Target, an HTH cro/C1-type domain-containing protein: MNMFNPPHPGEFIKEVFLEPYGISYRTVAAKLKVSPSTFQRLIKQQSNVTPEMALRLSKTLGRSPESWLIMQDNYNLWQAKQNLNIDEVEKLAIPV

Starting design, a 64-residue minibinder: MSEESKFIAKYAEELAKVRDQLSPKAIEVLDELFAALNSGKPDPKRIRRLFLILMYHSEHVFGQ

Co-folded model of the target and the binder:
Amino acid sequence: MNMFNPPHPGEFIKEVFLEPYGISYRTVAAKLKVSPSTFQRLIKQQSNVTPEMALRLSKTLGRSPESWLIMQDNYNLWQAKQNLNIDEVEKLAIPV
Amino acid sequence: MSEESKFIAKYAEELAKVRDQLSPKAIEVLDELFAALNSGKPDPKRIRRLFLILMYHSEHVFGQ
């Protein structure tokens, strides 16, 4: 199923893990072994999930590392689709 | 209904077709999401939050 308005991983973490349980971002940053500022940028949707962060998130919060990377890619693709005039981009004819 | 709410409703309907494959927690969230979608005053922010929670508990169904 194609996602409509897919979440940034930061929104997902905030809404699924932090808000329901009142867990501070500092607590999660400590489990991730990253600085509070690094984690806060992610929660504020001001940074992308890197492969290293995906591995850390997978260990600390669950889901596969690939799932975290795909979530980031789906968000980024959705944002690009809102801003890019894709109709001006041409197909490449590939000889057979 | 907004385009996002229509998508979320379809997502919930697809999960309902495979209810017997869902964890008890996923079923609880699914039922709460249906109630929120059918409310006389739907709250888009609560609907999105429930959708994200459901997505977490139903990862194995759609690979997200």

The site had two adjoining parts. One was the target's N-terminal loop, Met1 to Pro7. The other was a helical surface where the target's hydrophobic Phe12, Val16 and Phe17 lay beside its acidic Glu11, Glu15 and Glu19, with Arg63 nearby. The binder's first helix ran along the N-terminal loop, its third helix reached from that loop across the helical surface, and its tail met the target's Arg63.

All structures and binding outcomes described here came from computational prediction, and none was measured. Each design was made from the best one so far, called the template, and compared with it. Changes always refer to binder residues.

## Design 1: positions 49 and 55

Arg49→Gln + Met55→Leu, both in the third helix, gave a predicted gain. Arg49 had rested against the target's Glu15, whereas glutamine hydrogen-bonded to both the side chain and the backbone of that residue. Leu55 kept the target's Met3 but no longer reached its Pro7 or Phe12, and binder Glu14 left target Met1. Since the packing shrank, the new hydrogen bonds seemed the likelier source of the gain. Both changes entered the template.

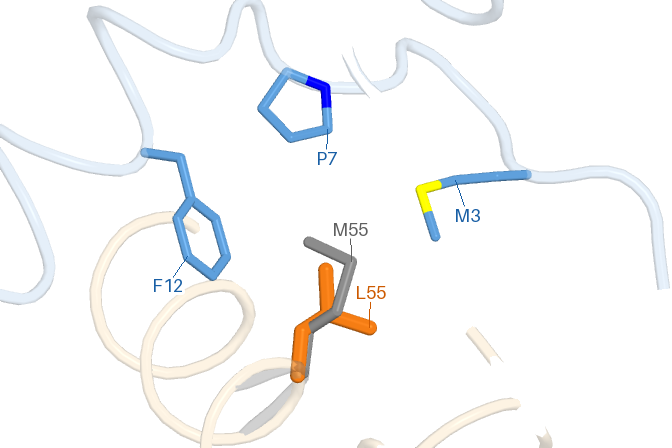
Met55→Leu beside target Met3, Pro7 and Phe12, with the old side chain in gray, the new one in orange and target residues in blue. In every panel, a dashed line is a polar contact in that particular model; the discussion ignores those that don't recur across predictions.

## Design 2: positions 4 and 59

Glu4→Met + Glu59→Lys was computed to be unfavorable. In the first helix, Met4 lay against the target's Asn5 as well as its Phe4. In the tail, Glu59 had leaned on target Arg63, which lysine only grazed, and binder Lys10 also lost target Met1. Replacing a negative charge with a positive one beside an arginine was a plausible cause, although the two changes were not separated. Neither was kept.

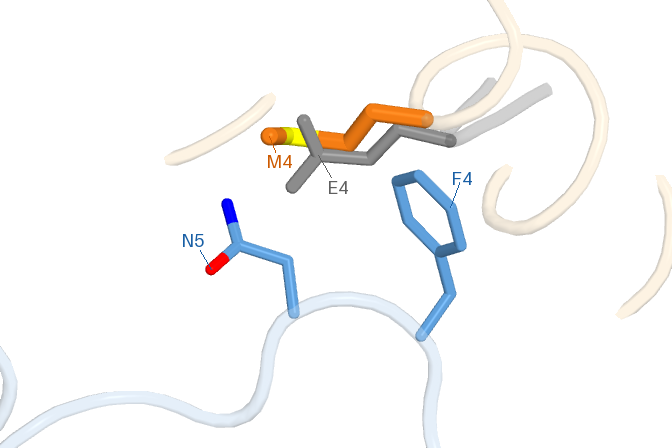
Glu4→Met with target Phe4 and Asn5.

## Design 3: position 55

Leu55→Met, a return to the starting residue, was predicted to make little difference. Methionine added the target's Phe12 to the existing contact with its Met3, and binder Glu4, Glu14 and Gln64 recovered their starting interactions. Because this design differed from the start only by Arg49→Gln and still matched the template, it pointed to the glutamine as the source of the earlier gain. The template retained Leu55.

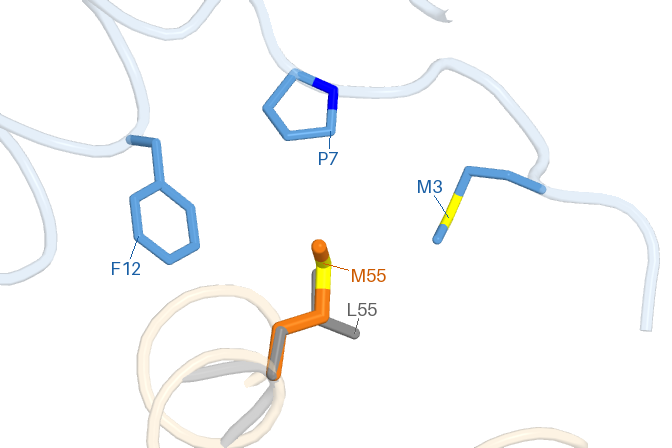
Leu55→Met with target Met3, Pro7 and Phe12.

## Design 4: position 52

A predicted loss followed Leu52→Glu. This third-helix leucine sat in the middle of the site, among the target's Pro7, Glu11, Phe12 and Glu15. Glutamate touched the same residues but brought a negative charge close to that of Glu11. Repulsion, together with the cost of drawing a carboxylate out of water onto a partly hydrophobic surface, probably outweighed the contacts gained elsewhere. The change was dropped.

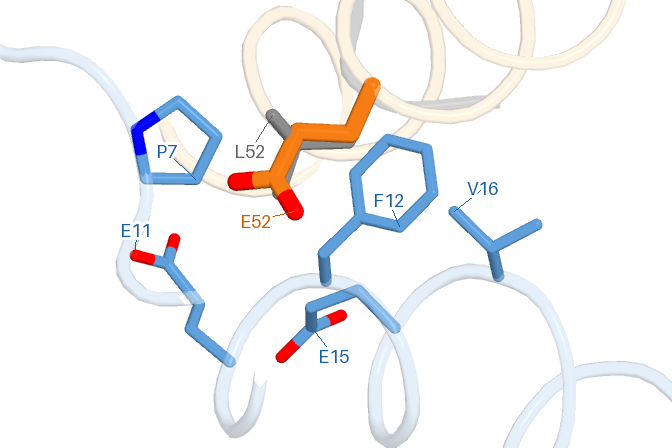
Leu52→Glu among target Pro7, Glu11, Phe12, Glu15 and Val16.

## Design 5: positions 7 and 48

Phe7→Val + Arg48→Leu was expected to hurt badly. From the first helix, Phe7 had spanned the target's Met1 to Phe4, while valine reached only Phe4. From the third, Arg48 had formed a salt bridge with target Glu11 and a hydrogen bond to the backbone of target Asn5. Leucine could make neither and scarcely met Glu11.

Binder Leu52 also lost touch with target Glu11, and new salt bridges from binder Lys45 to target Glu15 and Glu19 did not compensate. Either change could have contributed to the loss, and the template stayed as it was.

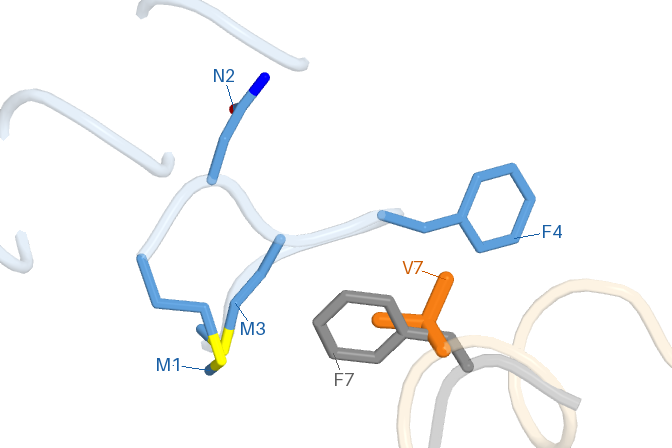
Phe7→Val beside target Met1, Asn2, Met3 and Phe4.

## Design 6: positions 51 and 52

Phe51→Glu + Leu52→Val produced a large predicted loss. Phe51 had covered the target's Met3, but glutamate gave that up and only brushed the target's Phe4. Val52 kept the same neighbors as leucine, though a shorter, β-branched residue may have filled the space less well and is generally less suited to a helix. Binder Gln49 also lost its hydrogen bonds to target Glu15, suggesting a disturbance further along the third helix. The damage could not be assigned to one change, and both were discarded.

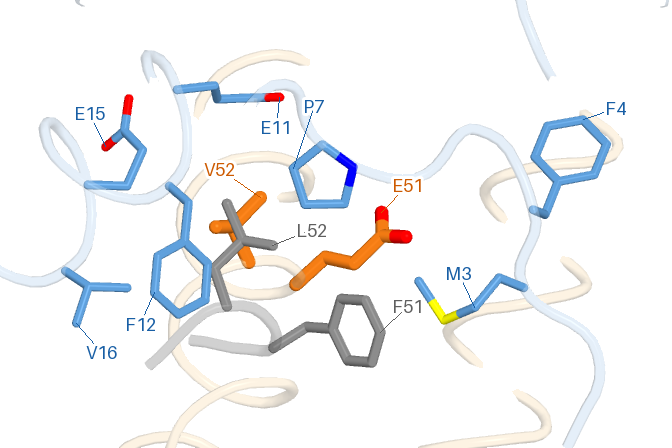
Phe51→Glu + Leu52→Val with target residues including Met3, Phe4, Pro7, Glu11, Phe12 and Glu15.

## Design 7: position 4

Glu4→Asn was computed to be neutral. Asparagine stayed against the target's Phe4 and added a hydrogen bond to its Asn5. The position evidently did not need a negative charge, but the added bond brought no clear benefit, so Glu4 remained.

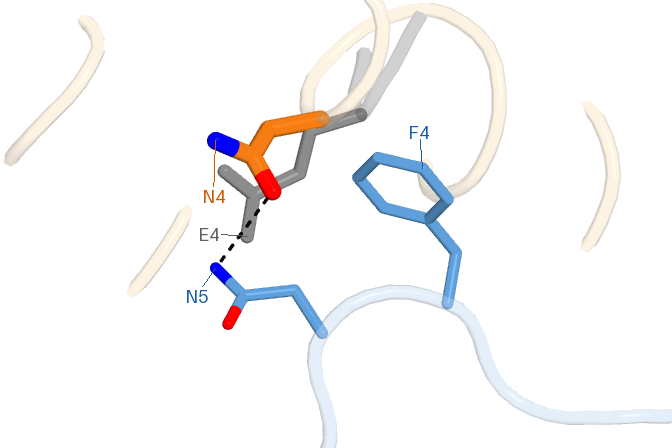
Glu4→Asn with target Phe4 and Asn5.

## Design 8: position 56

Tyr56→His, in the third helix, was computed to be favorable. Histidine preserved the tyrosine's contacts with the target's Phe12, Val16, Phe17 and Arg63, and added a hydrogen bond to Arg63. A smaller ring with a nitrogen able to accept a hydrogen bond plausibly suited this spot, where a hydrophobic patch met an arginine. In the first helix, binder Glu4 regained its hydrogen bond to target Asn5, and binder Glu14 returned to target Met1. His56 joined Gln49 and Leu55 in the template.

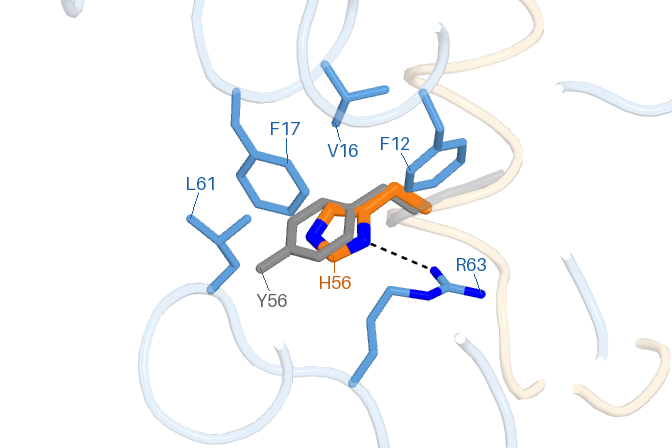
Tyr56→His among target Phe12, Val16, Phe17, Leu61 and Arg63.

## Design 9: position 55

With His56 in place, Leu55→Met brought neither a predicted gain nor a loss. Methionine extended beyond the target's Met3 to its Pro7 and Phe12, yet the wider contact did not show in the outcome. Either hydrophobic side chain appeared adequate here, and leucine stayed.

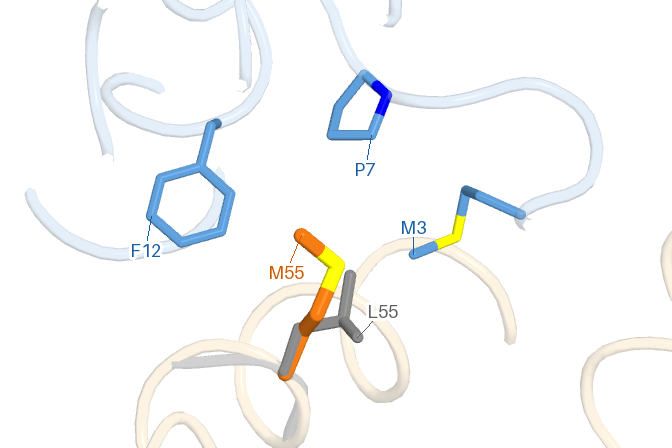
Leu55→Met beside target Met3, Pro7 and Phe12.

## Design 10: positions 55 and 64

Leu55→Met + Gln64→Phe was predicted to be harmless but no improvement. Met55 again reached the target's Met3, Pro7 and Phe12. At the binder's C-terminus, Gln64 had held no consistent contact in this template, whereas phenylalanine settled against target Met3 and made a backbone hydrogen bond to target Arg63. Pinning down a mobile chain end may have cost as much as these contacts returned. The pair was not adopted.

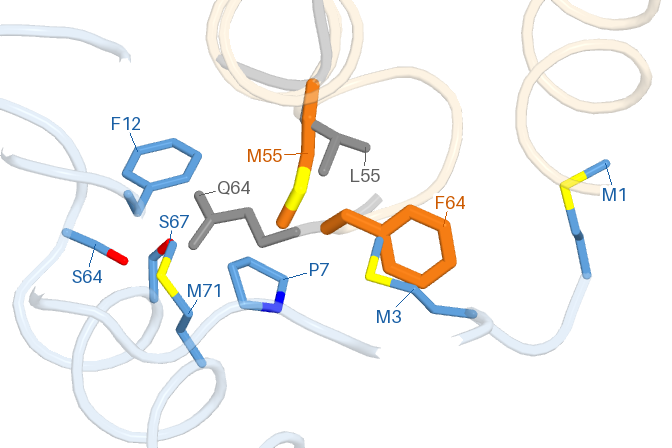
Leu55→Met + Gln64→Phe with target residues including Met3, Pro7, Phe12 and Met71.

## Design 11: positions 7 and 64

The prediction was essentially unchanged by Phe7→His + Gln64→Phe. His7 kept the target's Phe4 but let go of its Met1, Asn2 and Met3, and binder Tyr11 and Glu14 also lost target Met1. Meanwhile Phe64 nestled against the target's Met3, Pro7 and Met71, with a backbone hydrogen bond to its Arg63. Either the tail made up for the first helix, or neither set of contacts mattered much. The template was retained.

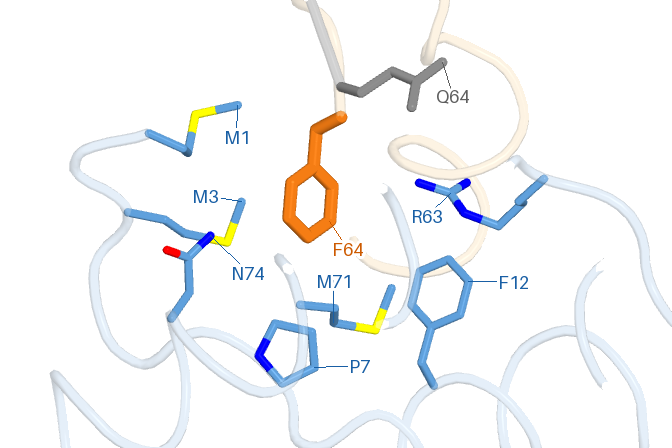
Gln64→Phe with target residues including Met3, Pro7, Arg63 and Met71.

## Design 12: position 45

Lys45→Arg was expected neither to help nor to hurt. Neither side chain made a lasting contact with the target from this third-helix position, and the positive charge was conserved, so the interface had little reason to respond. Lys45 stayed.

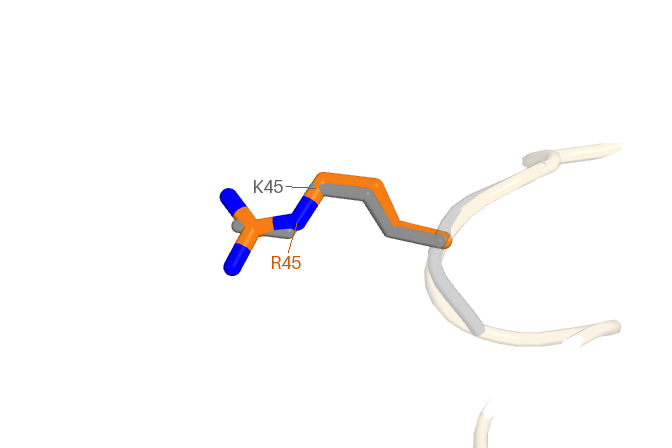
Lys45→Arg, with no target residue near enough to be drawn.

## Design 13: position 4

On the His56 template, Glu4→Asn was again computed to be neutral. This time both glutamate and asparagine touched the target's Phe4 and hydrogen-bonded to its Asn5. One polar side chain simply took over the role of the other, and the change was not carried forward.

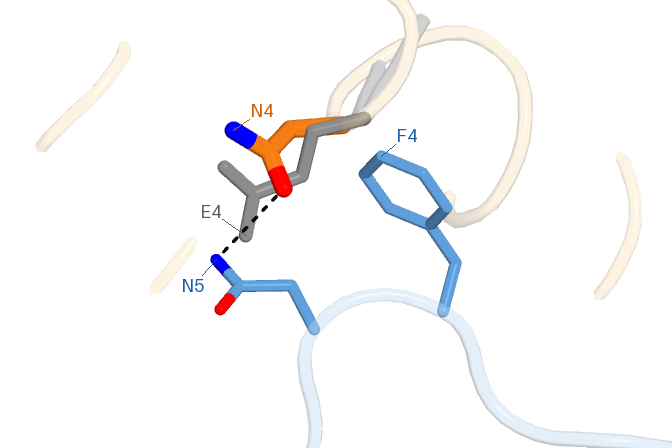
Glu4→Asn beside target Phe4 and Asn5.

## Design 14: positions 3 and 4

Glu3→Val + Glu4→Tyr was predicted to be harmful. Val3 maintained the contact with the target's Phe4. Tyr4 lay against the target's Phe4 and Asn5 but lacked the glutamate's hydrogen bond to Asn5, and binder Glu14 slipped off target Met1. The missing bond or the ring's bulk could have been responsible, as could the removal of two acidic residues near a helix N-terminus, where they tend to be stabilizing. Both glutamates remained in the template.

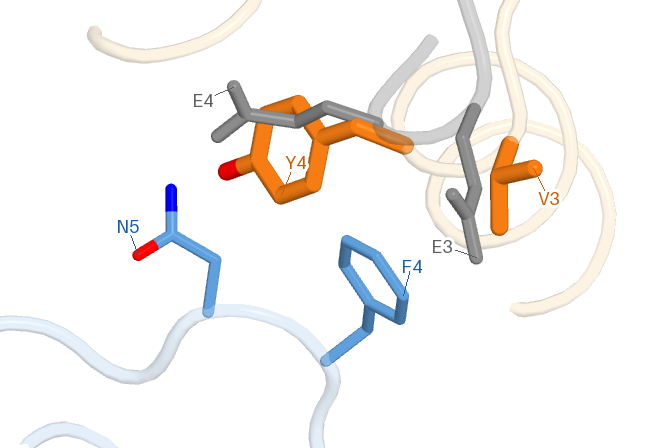
Glu3→Val + Glu4→Tyr with target Phe4 and Asn5.

## Design 15: positions 52 and 56

Leu52→His + His56→Val was computed to be strongly unfavorable. His52 still touched the target's Pro7 and Phe12 and hydrogen-bonded to its Glu15, but lost its Glu11. Val56 retained only the target's Phe12, giving up Val16, Phe17 and Arg63 along with the hydrogen bond to that arginine.

Nearby, binder Gln49 lost its hydrogen bond to the side chain of target Glu15, and binder Leu55 left target Met3. A more polar residue at the center and a short one beside it probably unseated the third helix, though their shares of the loss were unknown. The design was set aside.

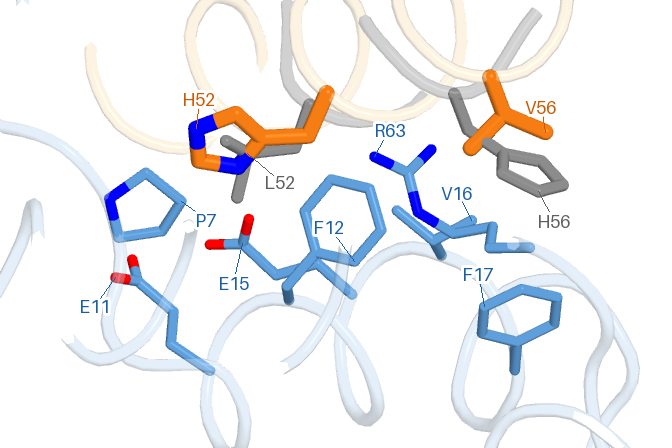
Leu52→His + His56→Val among target Pro7, Glu11, Phe12, Glu15, Val16, Phe17 and Arg63.

## Design 16: positions 6 and 7

Lys6→Arg + Phe7→His was predicted to be harmless. Position 6 had no persistent target contact with either side chain. His7 once more met only the target's Phe4, and binder Glu14 lost target Met1. With no Phe64 to compensate this time, the reach of Phe7 across the target's Met1 to Met3 looked dispensable. That made Arg48→Leu the stronger suspect in design 5, although valine might have been tolerated less well than histidine at position 7. Neither change was kept.

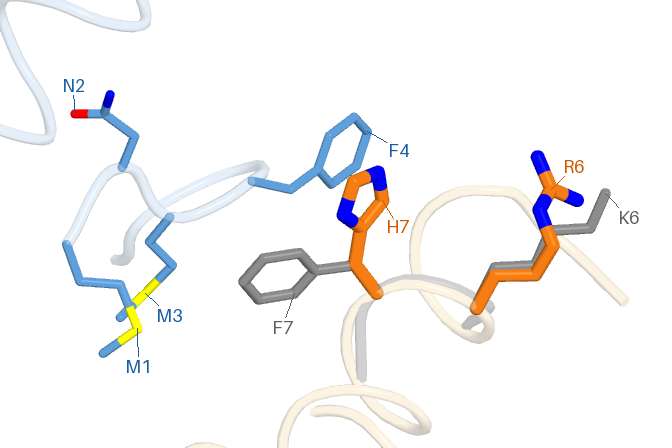
Lys6→Arg + Phe7→His with target Met1, Asn2, Met3 and Phe4.

## Design 17: position 11

Tyr11→Phe had no appreciable predicted effect. Both rings rested against the target's Met1 from the first helix, and the tyrosine hydroxyl had made no hydrogen bond to the target, so its removal presumably cost little. The template kept Tyr11.

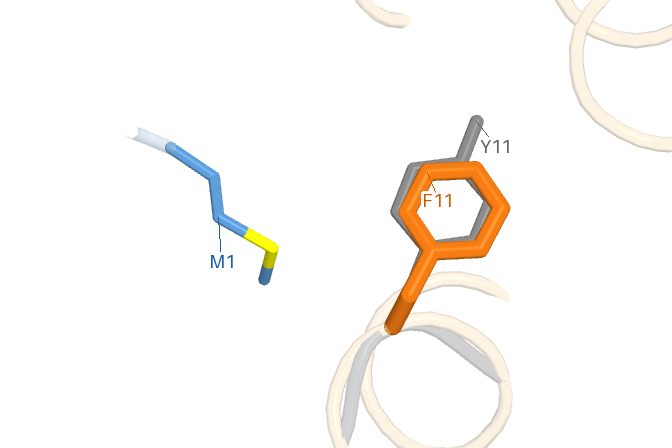
Tyr11→Phe beside target Met1.

## Design 18: position 3

On its own, Glu3→Val was computed to be neutral. Valine contacted the target's Phe4, as glutamate had. The loss in design 14 therefore probably came from Glu4→Tyr, alone or in combination with the valine. Glu3 was retained.

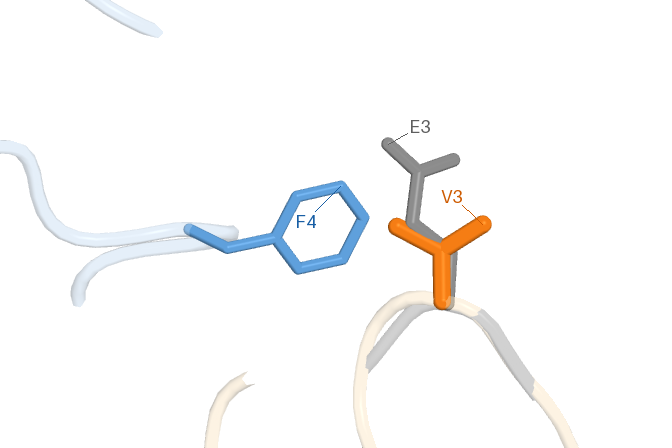
Glu3→Val beside target Phe4.

## The best design and what the predictions favored

Design 8 was the best overall. It carried Arg49→Gln + Met55→Leu + Tyr56→His, showed a large predicted gain over the start, and had a confidently modelled interface.

Its sequence: MSEESKFIAKYAEELAKVRDQLSPKAIEVLDELFAALNSGKPDPKRIRQLFLILLHHSEHVFGQ

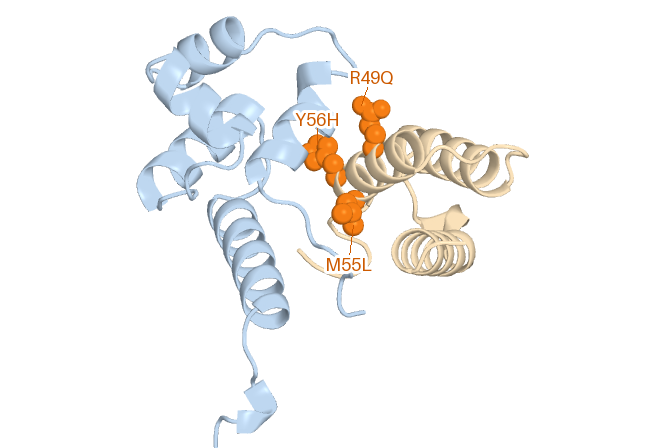
The whole final complex, with the target in pale blue, the binder in pale orange and the side chains that differ from the start as orange spheres.

The predictions favored a binder whose third helix laid hydrophobic side chains over the target's Met3, Pro7, Phe12 and Val16, with polar partners around the edge. Leucine at binder position 52 formed the center, flanked by Phe51, Ile53 (never varied) and either leucine or methionine at 55. The best-supported gains came from glutamine at 49, which hydrogen-bonded to target Glu15 and, in the final model, Glu19, and from histidine at 56, which covered the hydrophobic patch while bonding to target Arg63. Binder Arg48 and Glu59, salt-bridged to target Glu11 and Arg63 respectively, also appeared worth keeping, though the evidence for them and for Phe51 came only from paired changes.

The periphery was more permissive. The binder accepted valine at 3, histidine at 7, phenylalanine at 11 or 64, and arginine at 6 or 45, all without predicted benefit. Position 4 fared best with glutamate or asparagine, both able to hydrogen-bond to target Asn5.

The predictions argued directly against an acid at binder position 52, next to target Glu11. Paired changes also warned against a positive charge at 59, an acid at 51, leucine at 48, tyrosine at 4, and shorter or more polar replacements for Leu52, as well as against losing the ring at 56. Extra hydrophobic contact at 55 or 64 earned nothing, and the predicted gains came where a side chain kept its place on the target and added a hydrogen bond to the target's Glu15 or Arg63.